# Tuning a nanobody against a PqqD family protein

The target is a PqqD family protein from Entotheonella, and the sequence used may be a single domain of it. The binder is a nanobody (VHH), numbered sequentially along its chain rather than by an antibody scheme. All structures here are computer models, and every effect on binding is predicted from them, not measured.

Target sequence: MQTSLPRQVIPKTDVLFQPLNGESILLNLYTEQYYSLDDVGTRMWELFKAHGHVDTVIQHLLAVYNVEEGHLRRDLAVLIDHLVAAKLVTTEV

Starting design: QVQLQESGGGLVQAGGSLRLSCAASGSPISRYAVGWYRQAPGKQRELVAAILRRNGTYYANSVKGRFTISRDNAANTVYLQMNSLKPEDTAVYYCNVFGSIGLPSGDDYWGQGTQVTVSS

Co-folded model of the target and the binder:
Amino acid sequence: MQTSLPRQVIPKTDVLFQPLNGESILLNLYTEQYYSLDDVGTRMWELFKAHGHVDTVIQHLLAVYNVEEGHLRRDLAVLIDHLVAAKLVTTEV
Amino acid sequence: QVQLQESGGGLVQAGGSLRLSCAASGSPISRYAVGWYRQAPGKQRELVAAILRRNGTYYANSVKGRFTISRDNAANTVYLQMNSLKPEDTAVYYCNVFGSIGLPSGDDYWGQGTQVTVSS
């Protein structure tokens, strides 16, 4: 649709991540705000930690989830925008 | 919008126990990840325990083994069982829902909390 995906998503080092039974809690140490991620969001976070490149993350997600790529890209774009707004990641185009 | 009300605090001797309740209204508590937080005078509010939507639980290191968080969906309530209480557990305790990444949070307000005072 409208929001294009960045080339890279880089989790900030001042974010604490606690996986909990497939879901997770994130703490932004700078803002002192807590967030939760569901199982899909947790997997996306882990993949951004491991790879950073959005195309690589998409390929990993398509290999695991039975989802149409266009749908995945839209969901990923929404998640990335919210992670940036929460100051949990930075992006590179 | 979910509304949360804390109760169950009080004065207790060190080594004692209390059970805090976080009663929800306006929405089923099962839809939310819920945390118990505490704030002592002059300190920042800290997360002490959480229960996520699929019942994953988190405990701060300072309370592990002493505190237990649980949820009763029929009562629409989240509990914090606090055992082996210490004077350093003295604080106002609050419950709140976590912000959900991907959607604007509904209501991110803090209630009055419930005072827990542990005497030595």

The starting design lies across the target's strands and reaches a neighboring helix. Framework residues Tyr37 and Leu47 rest against target Tyr34, while Gln44 hydrogen-bonds to target Glu32. In CDR2, Leu52 covers target Leu20, Glu23, Ser24 and Ile25, Tyr58 meets target Leu20 and Ile25, and Arg54 forms a salt bridge with target Asp39.

In CDR3, Phe98 lies over target Ile25 and Tyr34 through Ser36, and Gly99 pairs its backbone with that of target Ser36. Ile101 sits among target Tyr35, Leu37, Leu79 and Leu83, and the Gly102 backbone hydrogen-bonds to target His82. Each variant is built on the running best, initially this design, and compared with it.

## R53N + G102Y + L103G

These substitutions are predicted to be tolerated, with no clear gain. Asn53, like the arginine before it, only grazes the target. Tyr102 trades glycine's bond to target His82 for a hydrogen bond to target Asp38 and contact with Leu79, while the binder's Ile101 backbone takes over the His82 bond. Gly103 gives up a marginal contact. The exchanges may simply cancel, and the starting design stays.

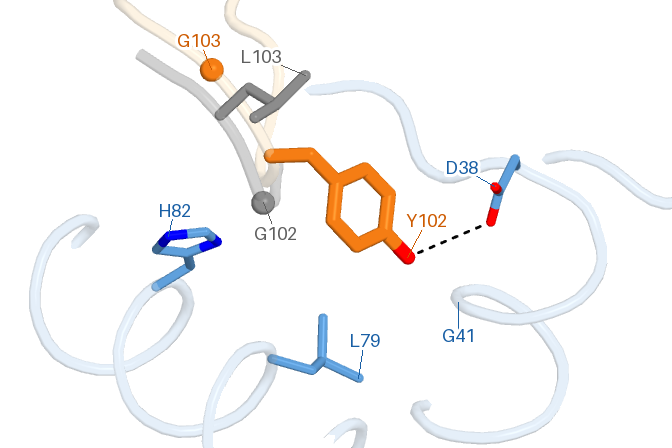
G102Y and L103G near target Asp38, Leu79 and His82, with old side chains in gray, new ones in orange and target residues in blue. Each close-up shows one of several predicted models, with close polar atoms joined by dashes; the text counts only contacts that most of the models share.

## F98W + G99L + G102Q

This variant is expected to be a weaker binder. Phe98 lay against the target's strands, and both glycines made backbone hydrogen bonds. All three replacements are larger and might crowd the interface, but the variant cannot be placed reliably on the target, so no single cause emerges. It is set aside.

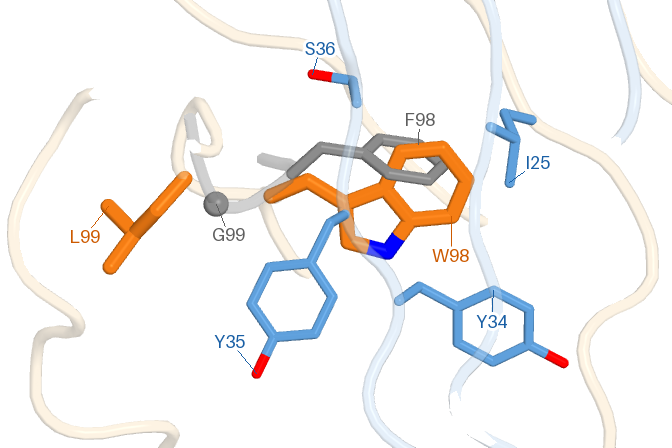
F98W and G99L beside target Ile25, Tyr34, Tyr35 and Ser36.

## A33F + L52M + I101W

With these substitutions the modelled interaction gets weaker, and the running best is unchanged. Ala33 only brushed target Ser36, whereas Leu52 and Ile101 each touched several residues. No dependable binding geometry is found. Two new aromatic rings could be too much bulk, though their effects cannot be separated from the methionine's.

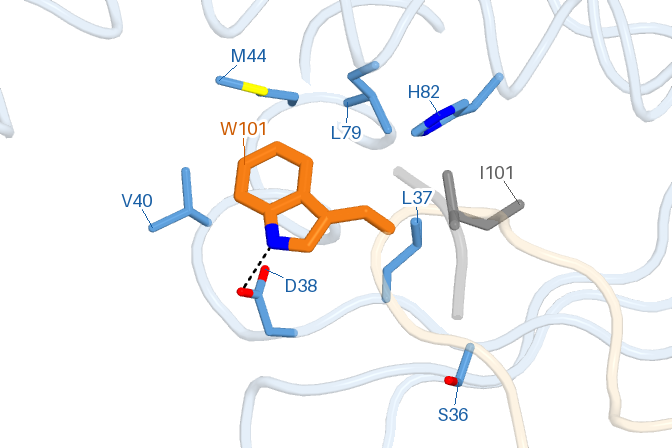
I101W with target Leu37, Leu79 and His82.

## Y32N

Y32N is predicted to bind much more tightly and becomes the running best. Neither tyrosine nor asparagine at this CDR1 position makes a lasting contact with the target, so direct contacts do not explain the gain.

The changes appear elsewhere. Binder Ile101 now meets target His82, and Leu103 settles against target Asp75 and Val78. Meanwhile Tyr58 leaves target Ile25, and Phe98 leaves target Tyr35 and Ser36. One possibility is that removing the ring lets CDR3 shift toward the helix.

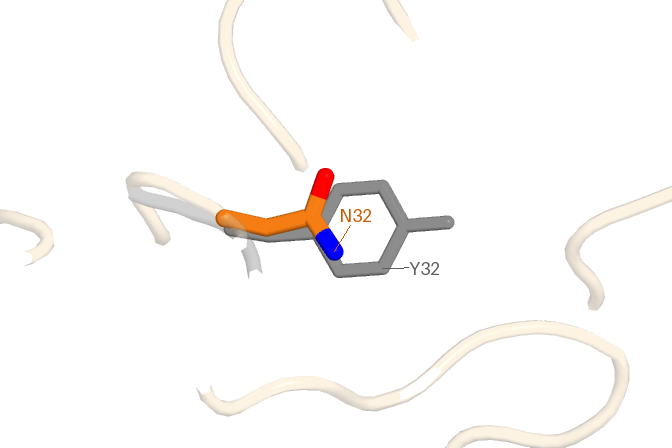
Y32N, with no target residue near enough to be drawn.

## L52Y + S100R + I101D

This combination is predicted to be severely damaging and is discarded. Leu52 covered the strand surface, Ser100 hardly reached target Ser36, and Ile101 lay among target Tyr35, Leu37, His82 and Leu83. The variant's position is uncertain. Burying aspartate in those largely nonpolar surroundings would strip water from a charged group, a plausible cost, but the other substitutions may contribute.

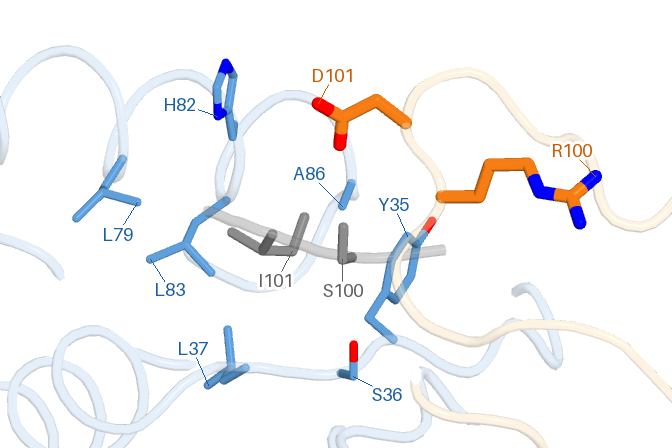
I101D and S100R overlaid on the earlier design's pose, near target Tyr35, Leu37, His82 and Leu83.

## L52D + R53Q + L103Y

Much weaker binding is predicted for this variant, which is not kept. Asp52 puts a negative charge where leucine touched target Leu20, Ile25 and the acidic Glu23. Gln53 cannot reproduce the salt bridge that Arg53 now makes with that glutamate, and Tyr103 brings a larger group to the helix. Any of these could matter, and modelling yields no trustworthy arrangement to distinguish them.

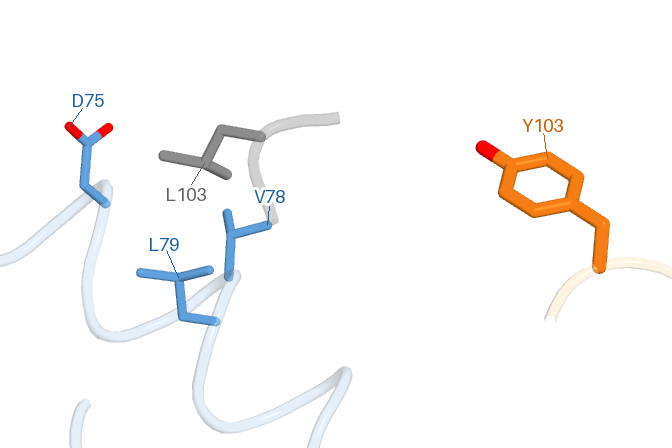
L103Y superimposed on the earlier design's pose, beside target Asp75, Val78 and Leu79.

## L103R

On its own, L103R is expected to make a far weaker binder. Leucine rested against target Asp75, Val78 and Leu79. Arginine only skims target His82 and forms no salt bridge with Asp75. Binder Ser105 also loses target His82, and Arg54 loses a backbone bond to target Asn21, although Tyr58 and Phe98 recover strand contacts. The long, positive side chain seems poorly accommodated here, and Leu103 stays.

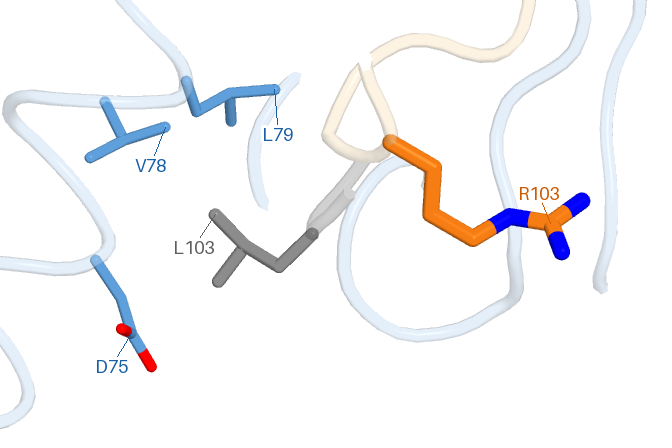
L103R next to target Asp75, Val78 and Leu79.

## G99L

The modelled interaction weakens with G99L, so it is dropped. Locally, leucine looks useful: it keeps the backbone bond to target Ser36 and adds contact with target Tyr35. Farther along CDR3, however, Leu103 leaves target Asp75 and Val78, and Ser105 leaves target His82. This branched side chain may alter how the loop lies, costing more than it adds.

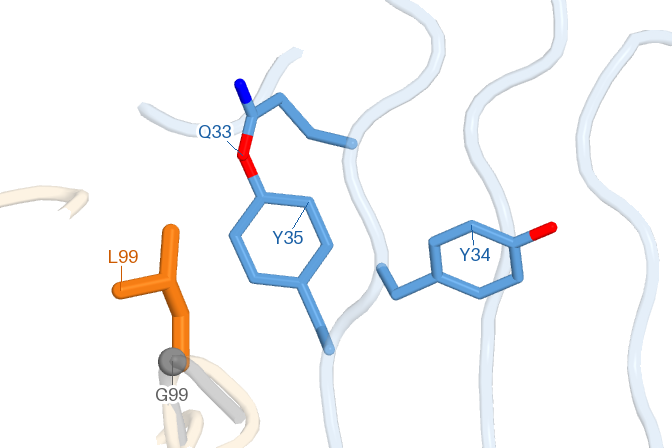
G99L alongside target Gln33, Tyr34 and Tyr35.

## L52M + R54N + G99R

Together these are predicted to be strongly advantageous, and all three enter the running best. Flexible, nonpolar Met52 covers the same target residues as leucine did. Asn54 gives up arginine's salt bridge with target Asp39, but lies against target Asn21 and Glu23 and hydrogen-bonds to the Asn21 backbone. Arg99 preserves the backbone pairing with target Ser36 and adds contact with Tyr35.

Unlike Leu99, Arg99 comes with no loss of the binder's Leu103 contacts, perhaps because its slender chain fits more easily. Arg53 gains a backbone bond to target Glu23, while some contacts with target Glu32 and His82 disappear. The credit cannot be divided among the substitutions.

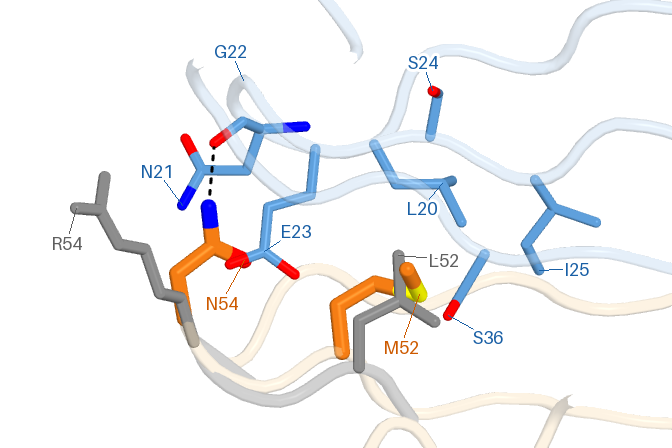
L52M and R54N near target Leu20, Asn21, Glu23 and Ile25.

## R53Y + Y58M

This pair is predicted to bind far worse and is left behind. Tyr53 keeps the backbone bond to target Glu23 but replaces a salt bridge with simple contact. Met58 stays on target Leu20 and swaps Gln18 for Ile25. A bulky neutral ring may suit this acidic spot poorly, though neither substitution is tested alone.

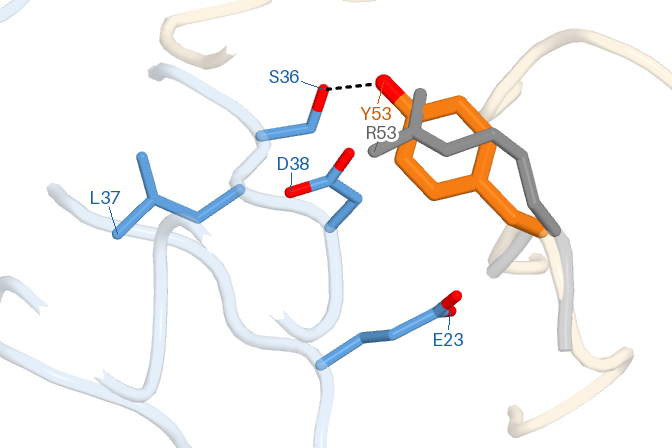
R53Y with target Glu23, Ser36 and Asp38.

## F98Y + I101R + G102L

A much weaker binder is expected from these changes, and the running best stands. Tyr98 adds a hydroxyl to the ring that covered target Ile25 and Tyr34. Arg101 brings charge to the nonpolar site by target Leu37 and Leu83, and Leu102 adds bulk where glycine just approached the helix. With no well-defined complex, these remain possible causes.

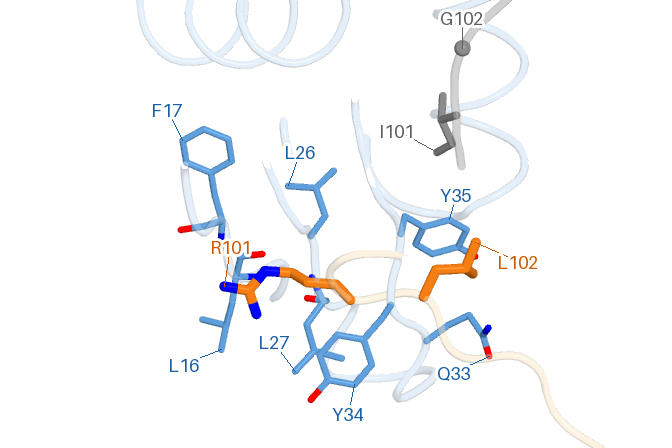
I101R and G102L placed on the earlier design's pose, with target Leu26, Leu27, Tyr34 and Tyr35.

## F98N + I101T + L103R

Here the modelled interaction gets far weaker, and nothing is carried forward. Three hydrophobic side chains that touched the strands and helix become polar or charged, and the model cannot settle on a placement. Lost nonpolar contact is a reasonable explanation, but L103R was already predicted to be very damaging alone, so this says little about the other two.

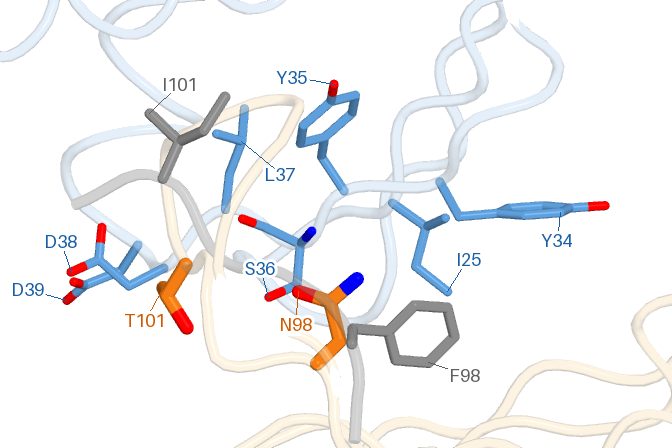
I101T and F98N mapped onto the earlier design's pose, near target Ile25, Tyr34, Tyr35 and Leu37.

## S100Q + I101L

The variant is predicted to bind better and takes over as the running best. Gln100 lightly touches target Asp38 as well as Ser36. Leu101 retains target Tyr35 and the backbone bond to Ser36, but exchanges Leu37 and Leu83 for His82. Binder Ser105 loses a hydrogen bond to that histidine. Leucine's different branching may fit better, although the contacts show no obvious gain and Gln100 could be responsible.

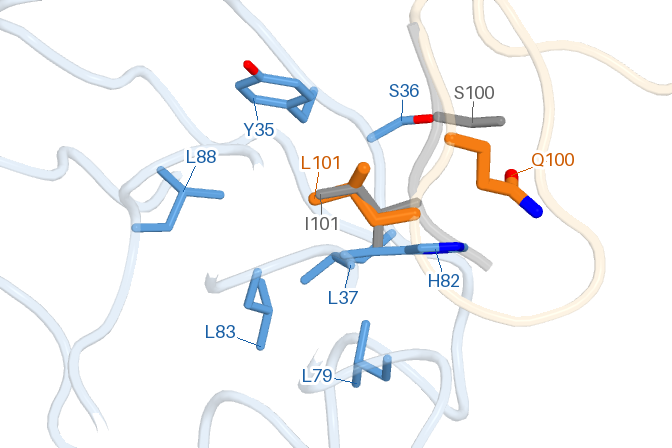
I101L and S100Q among target Tyr35, Ser36, Leu37 and His82.

## Y58L + L103D

Predicted binding is about the same with this pair, so the running best remains. Leu58 touches target Gln18 and Leu20 as tyrosine did, suggesting the ring is dispensable. Asp103 lets go of target Asp75 and Val78, while binder Pro104 moves against Val78 and may compensate.

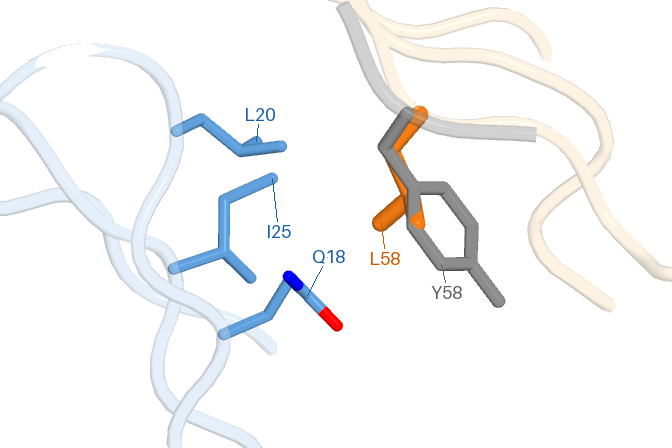
Y58L beside target Gln18, Leu20 and Ile25.

## L101Q

This single substitution is predicted to bind much more weakly and is rejected. Glutamine keeps leucine's contacts, adds target Leu37 and Leu83, and even hydrogen-bonds to the backbone of target His82. The likely problem is that burying a polar amide among nonpolar side chains costs more than that bond returns. More contacts need not mean a better interface.

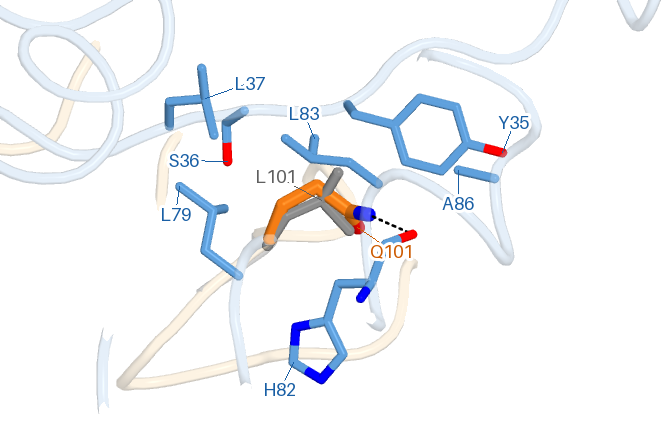
L101Q surrounded by target Tyr35, Leu37, His82 and Leu83.

## L103D

Alone, L103D is predicted to be tolerated without benefit, and is not adopted. Aspartate again leaves target Asp75 and Val78, with only a glancing approach to His82, and binder Pro104 again covers Val78. Leucine therefore seems replaceable in this design. Arginine's penalty may reflect its size or positive charge, although it was tested in an earlier background.

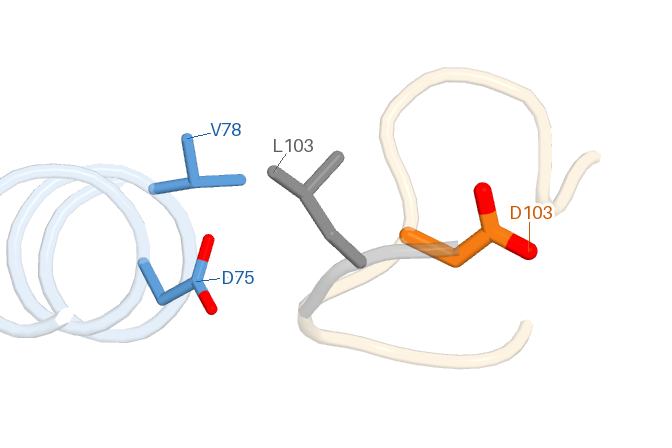
L103D near target Asp75 and Val78.

## Y58N + R99K

The modelled interaction is essentially unchanged by these substitutions, and the running best is retained. Asn58 still meets target Gln18 and Leu20. Lys99 reproduces arginine's contact with target Tyr35 and its backbone bond to Ser36, suggesting that either long, basic side chain can serve.

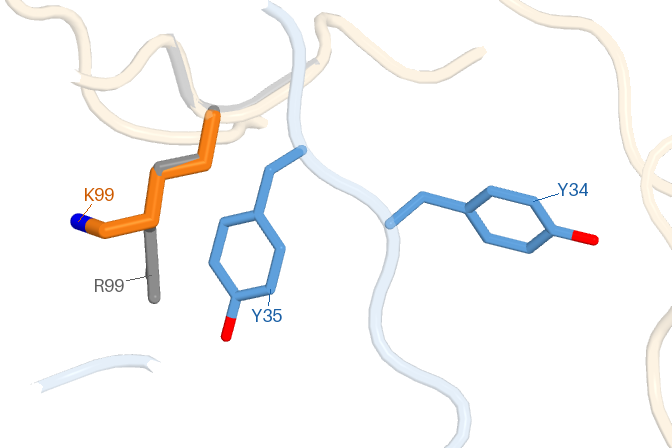
R99K next to target Tyr34 and Tyr35.

## The resulting design

The overall best carries Y32N + L52M + R54N + G99R + S100Q + I101L. It is predicted to bind far better than the starting design, and its interface is modelled with confidence.

Final design: QVQLQESGGGLVQAGGSLRLSCAASGSPISRNAVGWYRQAPGKQRELVAAIMRNNGTYYANSVKGRFTISRDNAANTVYLQMNSLKPEDTAVYYCNVFRQLGLPSGDDYWGQGTQVTVSS

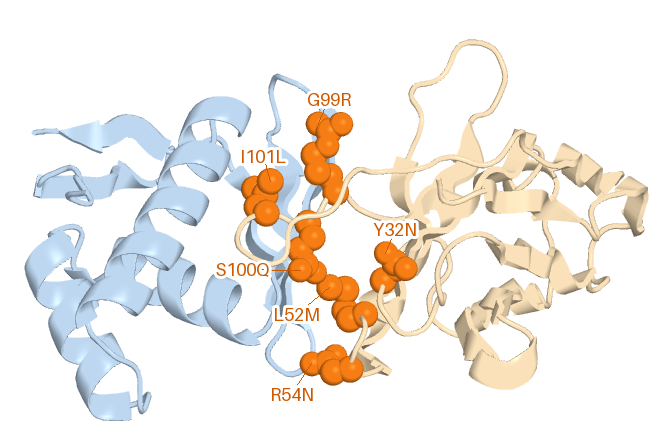
The whole final complex, with the target in pale blue, the binder in pale orange and side chains that differ from the start as orange spheres.

## What this target wants from a binder

The predictions favor a nonpolar cover over the target's strands. Binder Tyr37 and Leu47 meet target Tyr34, Phe98 spans Ile25, Tyr34 and Ser36, and methionine or leucine at binder position 52 covers Leu20 and Ile25. Every variant replacing Phe98 fares worse, though always alongside other changes.

In CDR3, the favored design bonds the backbones of positions 99 and 101 to target Ser36. Position 101 gives the clearest side-chain lesson: the predictions favor leucine or isoleucine between the target's strand and helix, and disfavor glutamine. Charged, polar or much larger alternatives there also appear only in poorer combinations. At position 99, arginine or lysine suits target Tyr35, whereas leucine is disfavored.

Around target Asn21 and Glu23, the favored design offers hydrogen bonds from Arg53 and Asn54. Binder position 58 accepts tyrosine, leucine or asparagine in the combinations tried, and position 103 accepts leucine or aspartate, with arginine best avoided. Finally, the predictions strongly favor asparagine over tyrosine at binder position 32, so residues outside the contact surface deserve attention too.